Target, a putative dimethyl sulfoxide reductase chaperone: MTDIESLTTFREDAYRLLAACYYPPTKELLEENCCALLAVLLDQAIPDAAQCAREAEQTMGADLEPLMVEHARLFIGPFHLVAPPYGSLYLDDARTVMGESTARVAAFYQSCGLRLADDFHELPDHIAVELEFLSYLAHEEREAVVMDNRDEVDRLAGLQREFLATYLLPWLEPFTRAIIDDGESPFYQAVARCTAAFVNADNEALTAKEHA

Starting binder, a nanobody: QVQLVESGGGLVQAGGSLRLSCAASGRTFSDRATGWFRQAPGKEREIVGAIRIFLGTTYYADSVRGRVTISRDYAQNTVYLQMNSLKPEDTAVYYCAATYNPLFTPIDNIDDYDYWGQGTQVTVSS

Structure prediction before any mutation:
């Protein structure tokens, strides 16, 4: 017998924990065993992603400074970014942040009744923000399942499929490939492999439910 | 499905300290922000402080700034509110609350918190 809360919580928590890996590293990231939790969550459903999460755990290290240095090199700057973490840099011809796709992502959030909090200082199409949004949609789907609201479940599944197909998957592969190929941290390389494996598997599962 | 249970309230002398706990139950604690709120007799419920998970950013209301600290024990699914230098005006029912939308929700906006505990009484005598 499958625990319905465990199944929907796994997706919600997996997206949340992956998003945490892309924020600037903090002591909390080191102390909370986020990658170990991620591995446990994924182990039965997506074993390949779980293995990548274990590799991330094994390679994180004990010190914050090496993670901060590599995070900055990969995602922030000030020099050439190895793996720019904004969809607009892959999707829009201008190759700048705040592109047309950034505005479309913000409009998608707004159509769901959301906008970024005033005290949060990232762009809507940052990888961590997009992963957090998918965690939110998974949470809302779980709530709709608990309430036996089938129309809302179907609507939320459609939103997840649309967001994945339009605003994440089209740039996820070149983004994660840049980290894997040109990164210098086994930790971030493992996180990138986990992200790709999990998000692709989640998309396949959402698409399979549509055909059923 | 998430249930929040506060504990650690009670009677304390002015100038004293108290640590409140907020334990989550029902499943892995996965909220994106936890806030502490209080309601004194005859007053509106107000924020005391909040913490965003994994970002580590904290907010404290001006009335308590410098006297309170929020911390989290992830292994125990518990958020703490450490209060020092307590004053009689800190007498209130203290609530913890959680939201699943820390990036899309102002951390100090009471209306955006999704789950609430039952509250624990703190009484500060002079």
């Amino acid at each position: 017998m499958t625990d319905i809360e465990s199944l929907t919580t796994f997706r919600e928590d997996a997206y949340r924990l992956l998003a945490a890996c892309y924020y600037p590293p903090t002591k909390e990231l080191l102390e909370e065993n986020c990658c170990a939790l991620l591995a446990v969550l994924l182990d039965q459903a997506i074993p390949d992603a779980a293995q990548c999460a274990r590799e991330a755990e094994q390679t994180m290290g004990a010190d914050l400074e090496p993670l901060m240095v590599e995070h900055a090199r990969l995602f922030i700057g000030p020099f050439h970014l190895v793996a720019p973490p904004y969809g607009s840099l892959y999707l829009d011809d201008a190759r700048t942040v705040m592109g047309e796709s950034t505005a479309r992502v913000a409009a998608f959030y707004q159509s769901c009744g959301l906008r970024l909090a005033d005290d949060f200082h990232e762009l809507p199409d940052h990888i961590a923000v997009e992963l957090e949004f998918l965690s939110y949609l998974a949470h809302e789907e779980r709530e709709a399942v608990v309430m036996d609201n089938r129309d809302e479940v179907d609507r939320l599944a459609g939103l997840q499929r649309e967001f994945l197909a339009t605003y994440l998957l089209p740039w996820l592969e070149p983004f994660t490939r840049a980290i894997i190929d040109d990164g210098e941290s086994p930790f971030y390389q493992a996180v990138a492999r986990c992200t790709a494996a999990f998000v692709n598997a989640d998309n396949e599962a959402l698409t399979a439910k549509e055909h059923a | 499905q998430v249930q929040l249970v506060e504990s650690g309230g009670g009677l304390v002398q002015a100038g004293g300290s108290l640590r409140l706990s907020c334990a989550a139950s029902g499943r892995t604690f996965s909220d994106r922000a936890t806030g502490w709120f209080r309601q004194a007799p005859g007053k509106e419920r107000e924020i005391v402080g909040a913490i965003r998970i994994f970002l580590g950013t904290t907010y404290y209301a001006d009335s308590v700034r410098g006297r309170v600290t929020i911390s989290r024990d992830y292994a125990q699914n518990t958020v703490y509110l450490q209060m020092n230098s307590l004053k009689p005006e800190d007498t209130a029912v203290y609530y913890c609350a959680a939201t699943y939308n820390p990036l899309f929700t102002p951390i100090d906006n009471i209306d955006d918190y999704d789950y609430w505990g039952q509250g624990t009484q703190v009484t500060v005598s002079s």

The site is mostly helical. The binder's CDR2 lies against target A20, Y23 and their neighbours, while CDR3 meets target Y109, V129, F133, Y136 and the loop from L114 to F120. Numbering runs sequentially along each chain, not by an antibody scheme.

All structures and shifts in binding here are computed, and none is measured. Each mutant is made from, and compared with, the incumbent, the best design so far.

## Mutant 1

Problem: What do R32Y and R52G do to the starting design?

Solution: Predicted binding is greatly reduced. Binder R32 had hydrogen-bonded to target S135, and binder R52 had formed a salt bridge with target D119. Losing these may matter, but the mutant cannot be placed reliably, so its contacts are unknown.

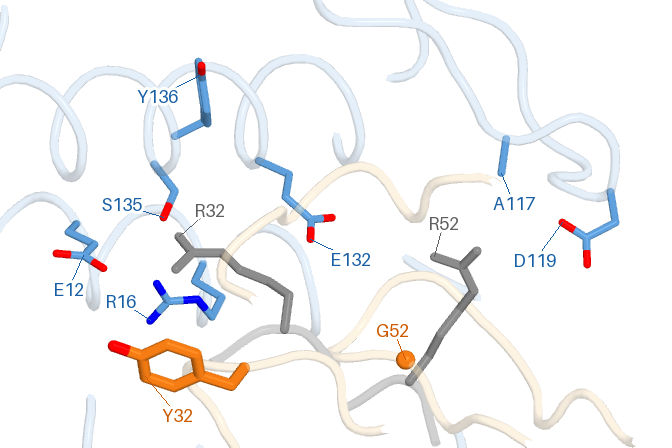
R32Y and R52G near target R16, D119 and S135, with old side chains gray, new ones orange and target residues blue. Throughout, dashed lines are the polar contacts of just the one model drawn; a bond that most other predictions lack is treated as absent in the text.

## Mutant 2

Problem: How does the binder fare with Y100R and F104R?

Solution: The pair is expected to hurt badly. Binder Y100 had rested on target H139, and F104 among target Y109, L114, L116, V129 and F133. No dependable pose emerges, though putting a charge in that hydrophobic pocket is plausibly costly.

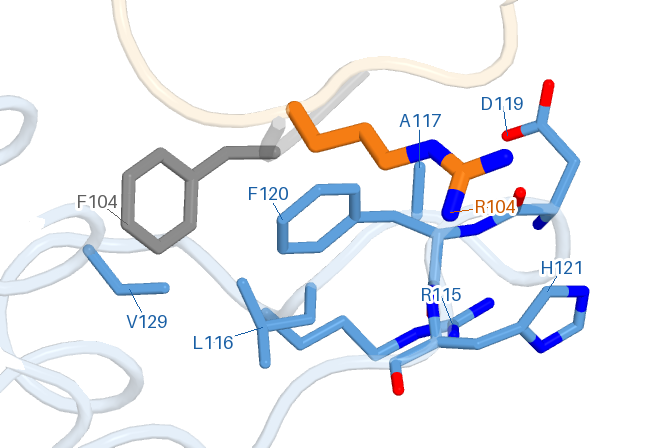
F104R laid onto the incumbent's pose, near target L116, F120 and V129.

## Mutant 3

Problem: What follows from R27N, N101W and L103Y?

Solution: Predicted binding is reduced. Binder R27 had been near the like-charged target R142, N101 against target Y136, and L103 against target Y23, F120 and E132. The larger rings may fit poorly, but the new pose is too uncertain to tell.

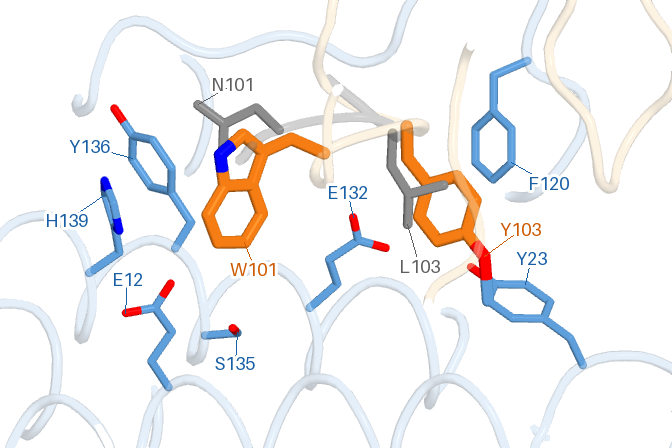
L103Y and N101W near target Y23, F120 and Y136.

## Mutant 4

Problem: What is the effect of I53H, L103V and P106D?

Solution: The modelled interface improves, and this mutant becomes the incumbent. Binder I53 and P106 had only grazed the target. Now H53 hydrogen-bonds to target E28, while D106 forms a salt bridge with target R115 and bonds to the backbone of target D118. These gains may outweigh placing an acid near target D118 and D119. The smaller V103 trades target Y23 for L116 and keeps its backbone bond to target A117.

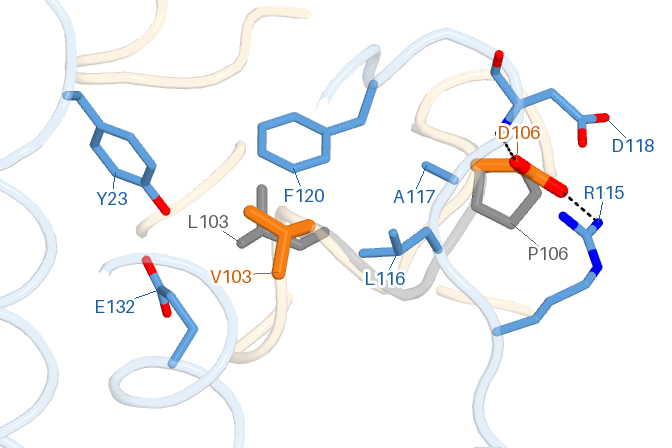
L103V and P106D near target R115, A117, D118 and F120.

## Mutant 5

Problem: How do R32W and R52I affect the interface?

Solution: They are expected to reduce affinity. Binder W32 only brushes target R16, where arginine had packed, and I52 gives up the salt bridge to target D119. Hydrophobic side chains seem a poor match for these charged partners.

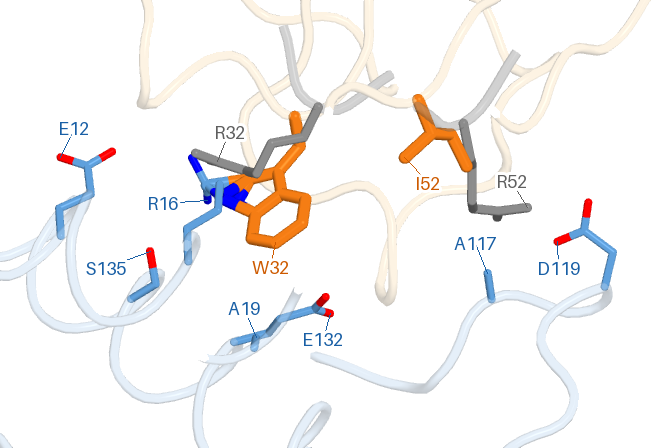
R32W and R52I near target R16 and D119.

## Mutant 6

Problem: What happens with L55I and D112G?

Solution: Predicted binding is improved, and both changes carry forward. Binder I55 touches target Y23 and F120 just as leucine did, and position 112 has no lasting contact either way. Binder H53 and D106 gain packing on target E28 and A117, respectively, but contacts at the changed positions do not explain the result.

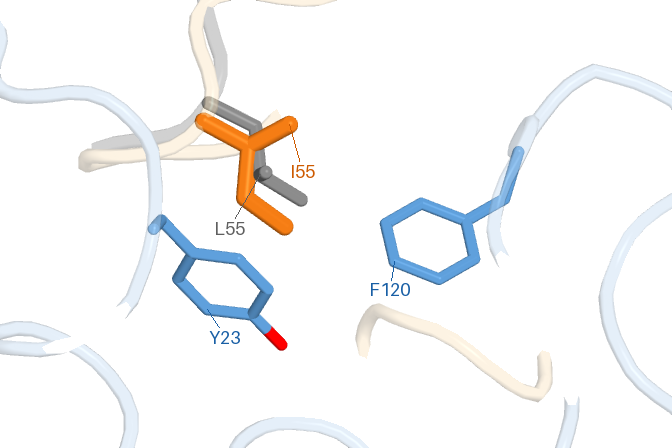
L55I beside target Y23 and F120.

## Mutant 7

Problem: Where do D31I, N101L and P102G lead?

Solution: Together they are expected to enhance affinity, giving a new incumbent. Binder L101 lies on target Y136 as asparagine did, and its hydrocarbon side chain may suit the ring better. Position 31 still skims target R16, while G102 drops proline's faint contacts. Elsewhere, binder I107 gains a backbone hydrogen bond to target D119, and H53 lets go of target E28. No single change can be credited.

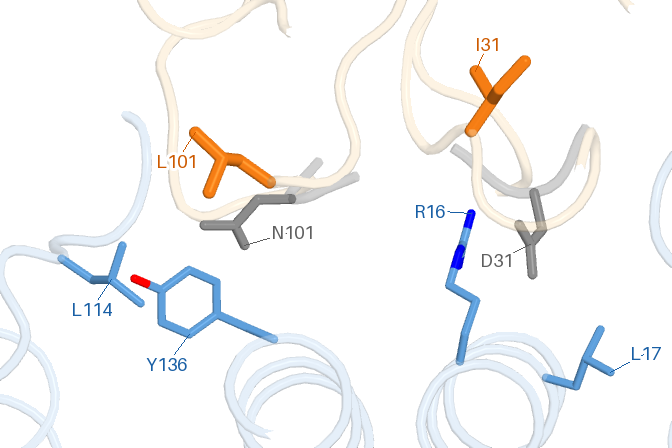
N101L and D31I near target R16 and Y136.

## Mutant 8

Problem: What do L101I and Y115E bring?

Solution: Predicted binding is essentially unchanged, so the incumbent stays. Binder I101 has less contact with target Y136 than leucine had, and E115 loses a glancing touch on target H139. Gains elsewhere, including a backbone bond from binder V103 to target E132, may compensate.

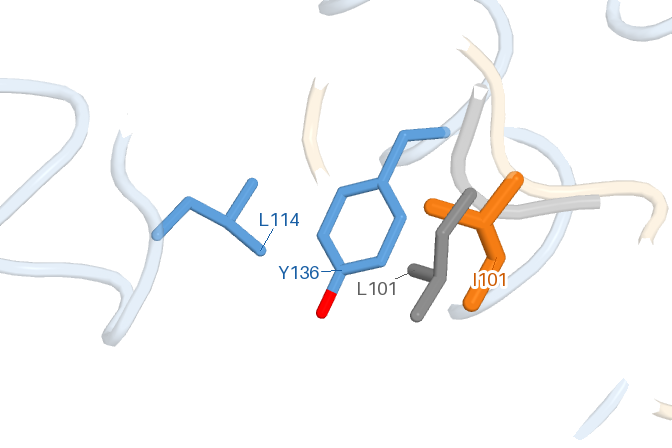
L101I beside target L114 and Y136.

## Mutant 9

Problem: How does a mutant with F29W, R52Y and Y100W compare?

Solution: The modelled interface deteriorates. Binder W29 keeps its packing and adds a hydrogen bond to target D13. However, Y52 offers target D119 a hydrogen bond in place of a salt bridge, and W100, though still on target Y136 and H139, loses the bond to target E140. The polar losses may outweigh the gain.

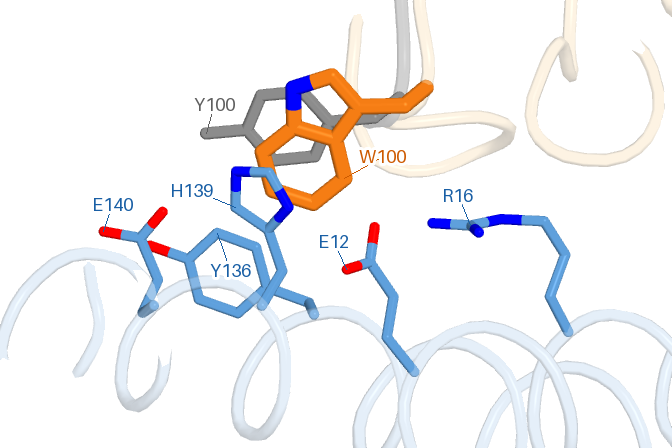
Y100W near target Y136, H139 and E140.

## Mutant 10

Problem: What results from R52N and L101G?

Solution: A large drop in affinity is predicted. Binder N52 no longer reaches target D119, and G101 has no side chain to lay on target Y136. Binder F54 also loses its backbone bonds to target T26 and E28, suggesting that the disturbance spreads along CDR2.

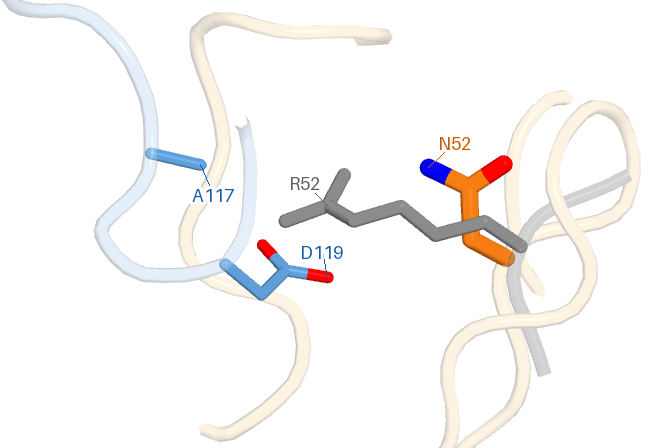
R52N near target A117 and D119.

## Mutant 11

Problem: How do R27K and T57I play out?

Solution: Expected affinity stays about level, and neither change is kept. Binder R27 had packed on target T9 and paired with target E12 and D13. Lysine retains the bridge to D13, which may suffice. Position 57 remains at the fringe of target D119.

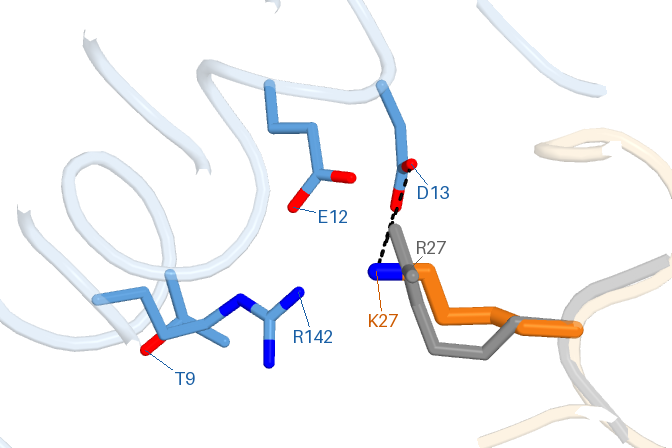
R27K near target T9, E12, D13 and R142.

## Mutant 12

Problem: What comes of R32K and D114Q?

Solution: The pair is expected to help, and joins the incumbent. Binder K32 still leans on target R16 but, unlike arginine, does not hold its charge close by. Less repulsion may repay the lost hydrogen bond to target S135. Binder position 114 makes no stable contact before or after, though an indirect contribution is possible.

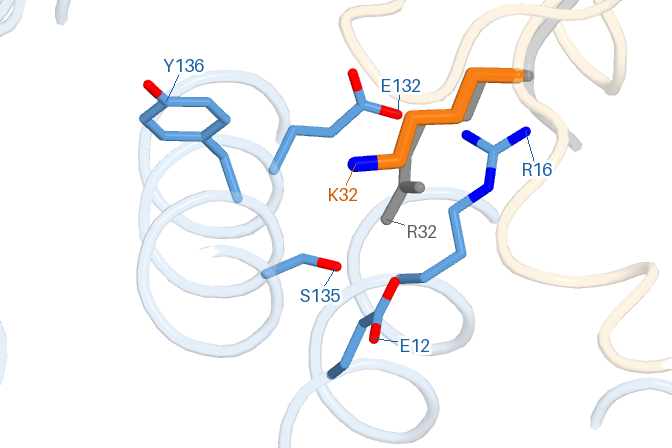
R32K near target R16 and S135.

## Mutant 13

Problem: How does the interface respond to F54Y, I55T and D106R?

Solution: It deteriorates in the model. Binder Y54 gains a hydrogen bond to target E32 but leaves target L29, and the smaller, polar T55 holds target Y23 without F120. Binder R106 pairs with target D118, giving up aspartate's bridge to target R115 and its bond to the loop backbone. The new polar contacts apparently fail to cover these losses.

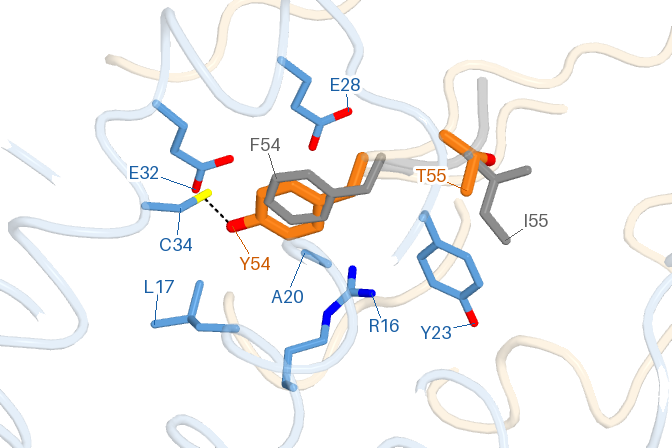
F54Y and I55T near target A20, Y23 and E32.

## Mutant 14

Problem: What is predicted for R52K and I55K?

Solution: Predicted binding is sharply reduced. Despite keeping the charge, binder K52 scarcely reaches target D119, so arginine's length and forked tip may matter. Binder K55 leaves the rings of target Y23 and F120, and neighbouring F54 loses both backbone bonds.

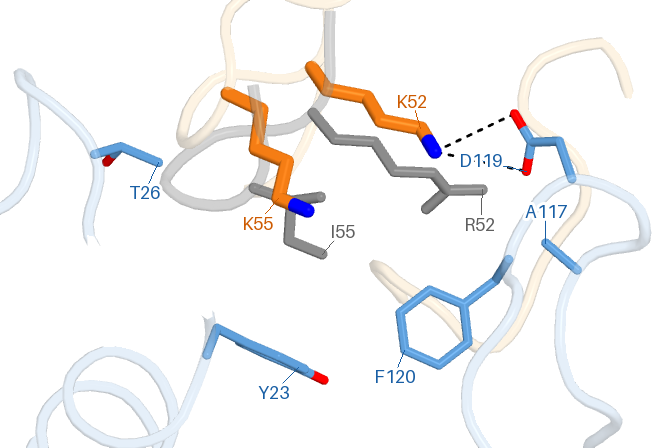
I55K and R52K near target Y23, D119 and F120.

## Mutant 15

Problem: What do F54Y, I55P and Y115Q do together?

Solution: The modelled interface deteriorates severely. Binder Y54 bonds to target E32 but lacks the backbone bonds to target T26 and E28. Those survived F54Y in mutant 13, so proline may be distorting the loop. Binder P55 also abandons target Y23 and F120, and Q115 loses a marginal contact with target H139.

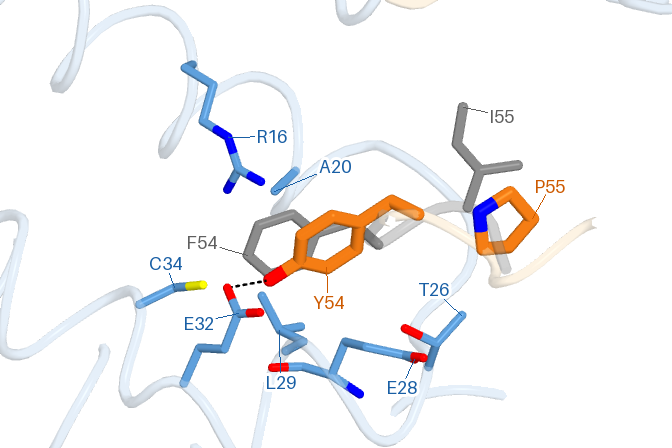
F54Y and I55P near target T26, E28 and E32.

## Mutant 16

Problem: What is the outcome of F54S, F104Y and Y115E?

Solution: They are expected to reduce affinity greatly. Binder F54 had packed against target R16, A20, E28, L29 and C34, a patch that serine hardly touches. Binder Y104 keeps its pocket and adds bonds to the backbone of target V129 and F133, while E115 again loses only a light touch. The missing ring at 54 is the likeliest cause, though it is not tested alone.

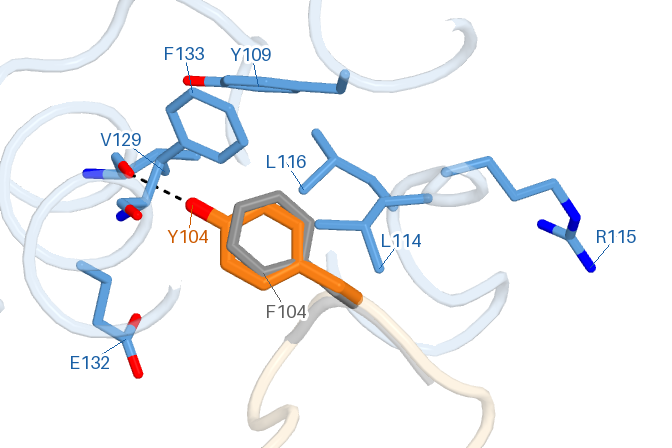
F104Y among target Y109, L114, V129 and F133.

## The resulting design

The best design overall is mutant 12: QVQLVESGGGLVQAGGSLRLSCAASGRTFSIKATGWFRQAPGKEREIVGAIRHFIGTTYYADSVRGRVTISRDYAQNTVYLQMNSLKPEDTAVYYCAATYLGVFTDIDNIDGYQYWGQGTQVTVSS

It carries D31I, R32K, I53H, L55I, N101L, P102G, L103V, P106D, D112G and D114Q. Its predicted binding is far better than the starting design's, and its interface is modelled with confidence.

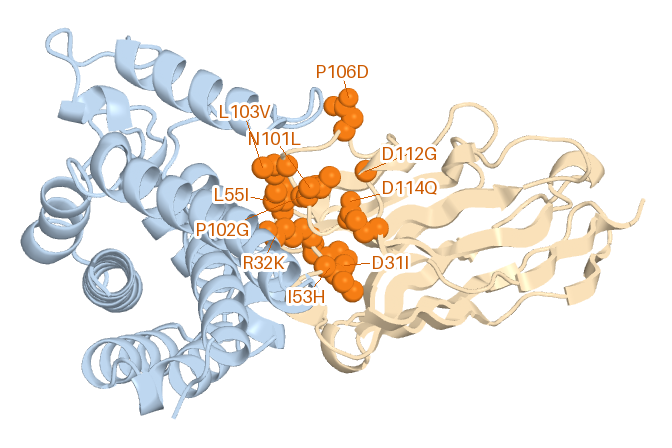
The final complex, with the target pale blue, the binder pale orange and side chains that differ from the start as orange spheres.

## What this target wants

Changes always came in groups, so preferences at single positions are inferences. The predictions favor two aromatic anchors, binder F54 against the helices around target A20 and L29, and binder F104 in the pocket by target Y109 and F133. Moderate aliphatic side chains support them: I55 on target Y23 and F120, L101 on target Y136, and V103 on target L116 and F120.

Around this packing, they favor specific polar partners: arginine at binder 52 for target D119, aspartate at 106 for target R115, and tyrosine at 100 for target E140. Either arginine or lysine serves at binder 27 opposite target D13, while lysine appears preferable at binder 32 beside target R16.

The predictions argue against replacing binder R52, since every mutant that does so fares worse, even with lysine. They also disfavor designs with a charge at 104, a small residue at 54 or 101, or a polar residue or proline at 55. An added hydrogen bond is not expected to be enough when core packing or the salt bridge to target D119 is lost.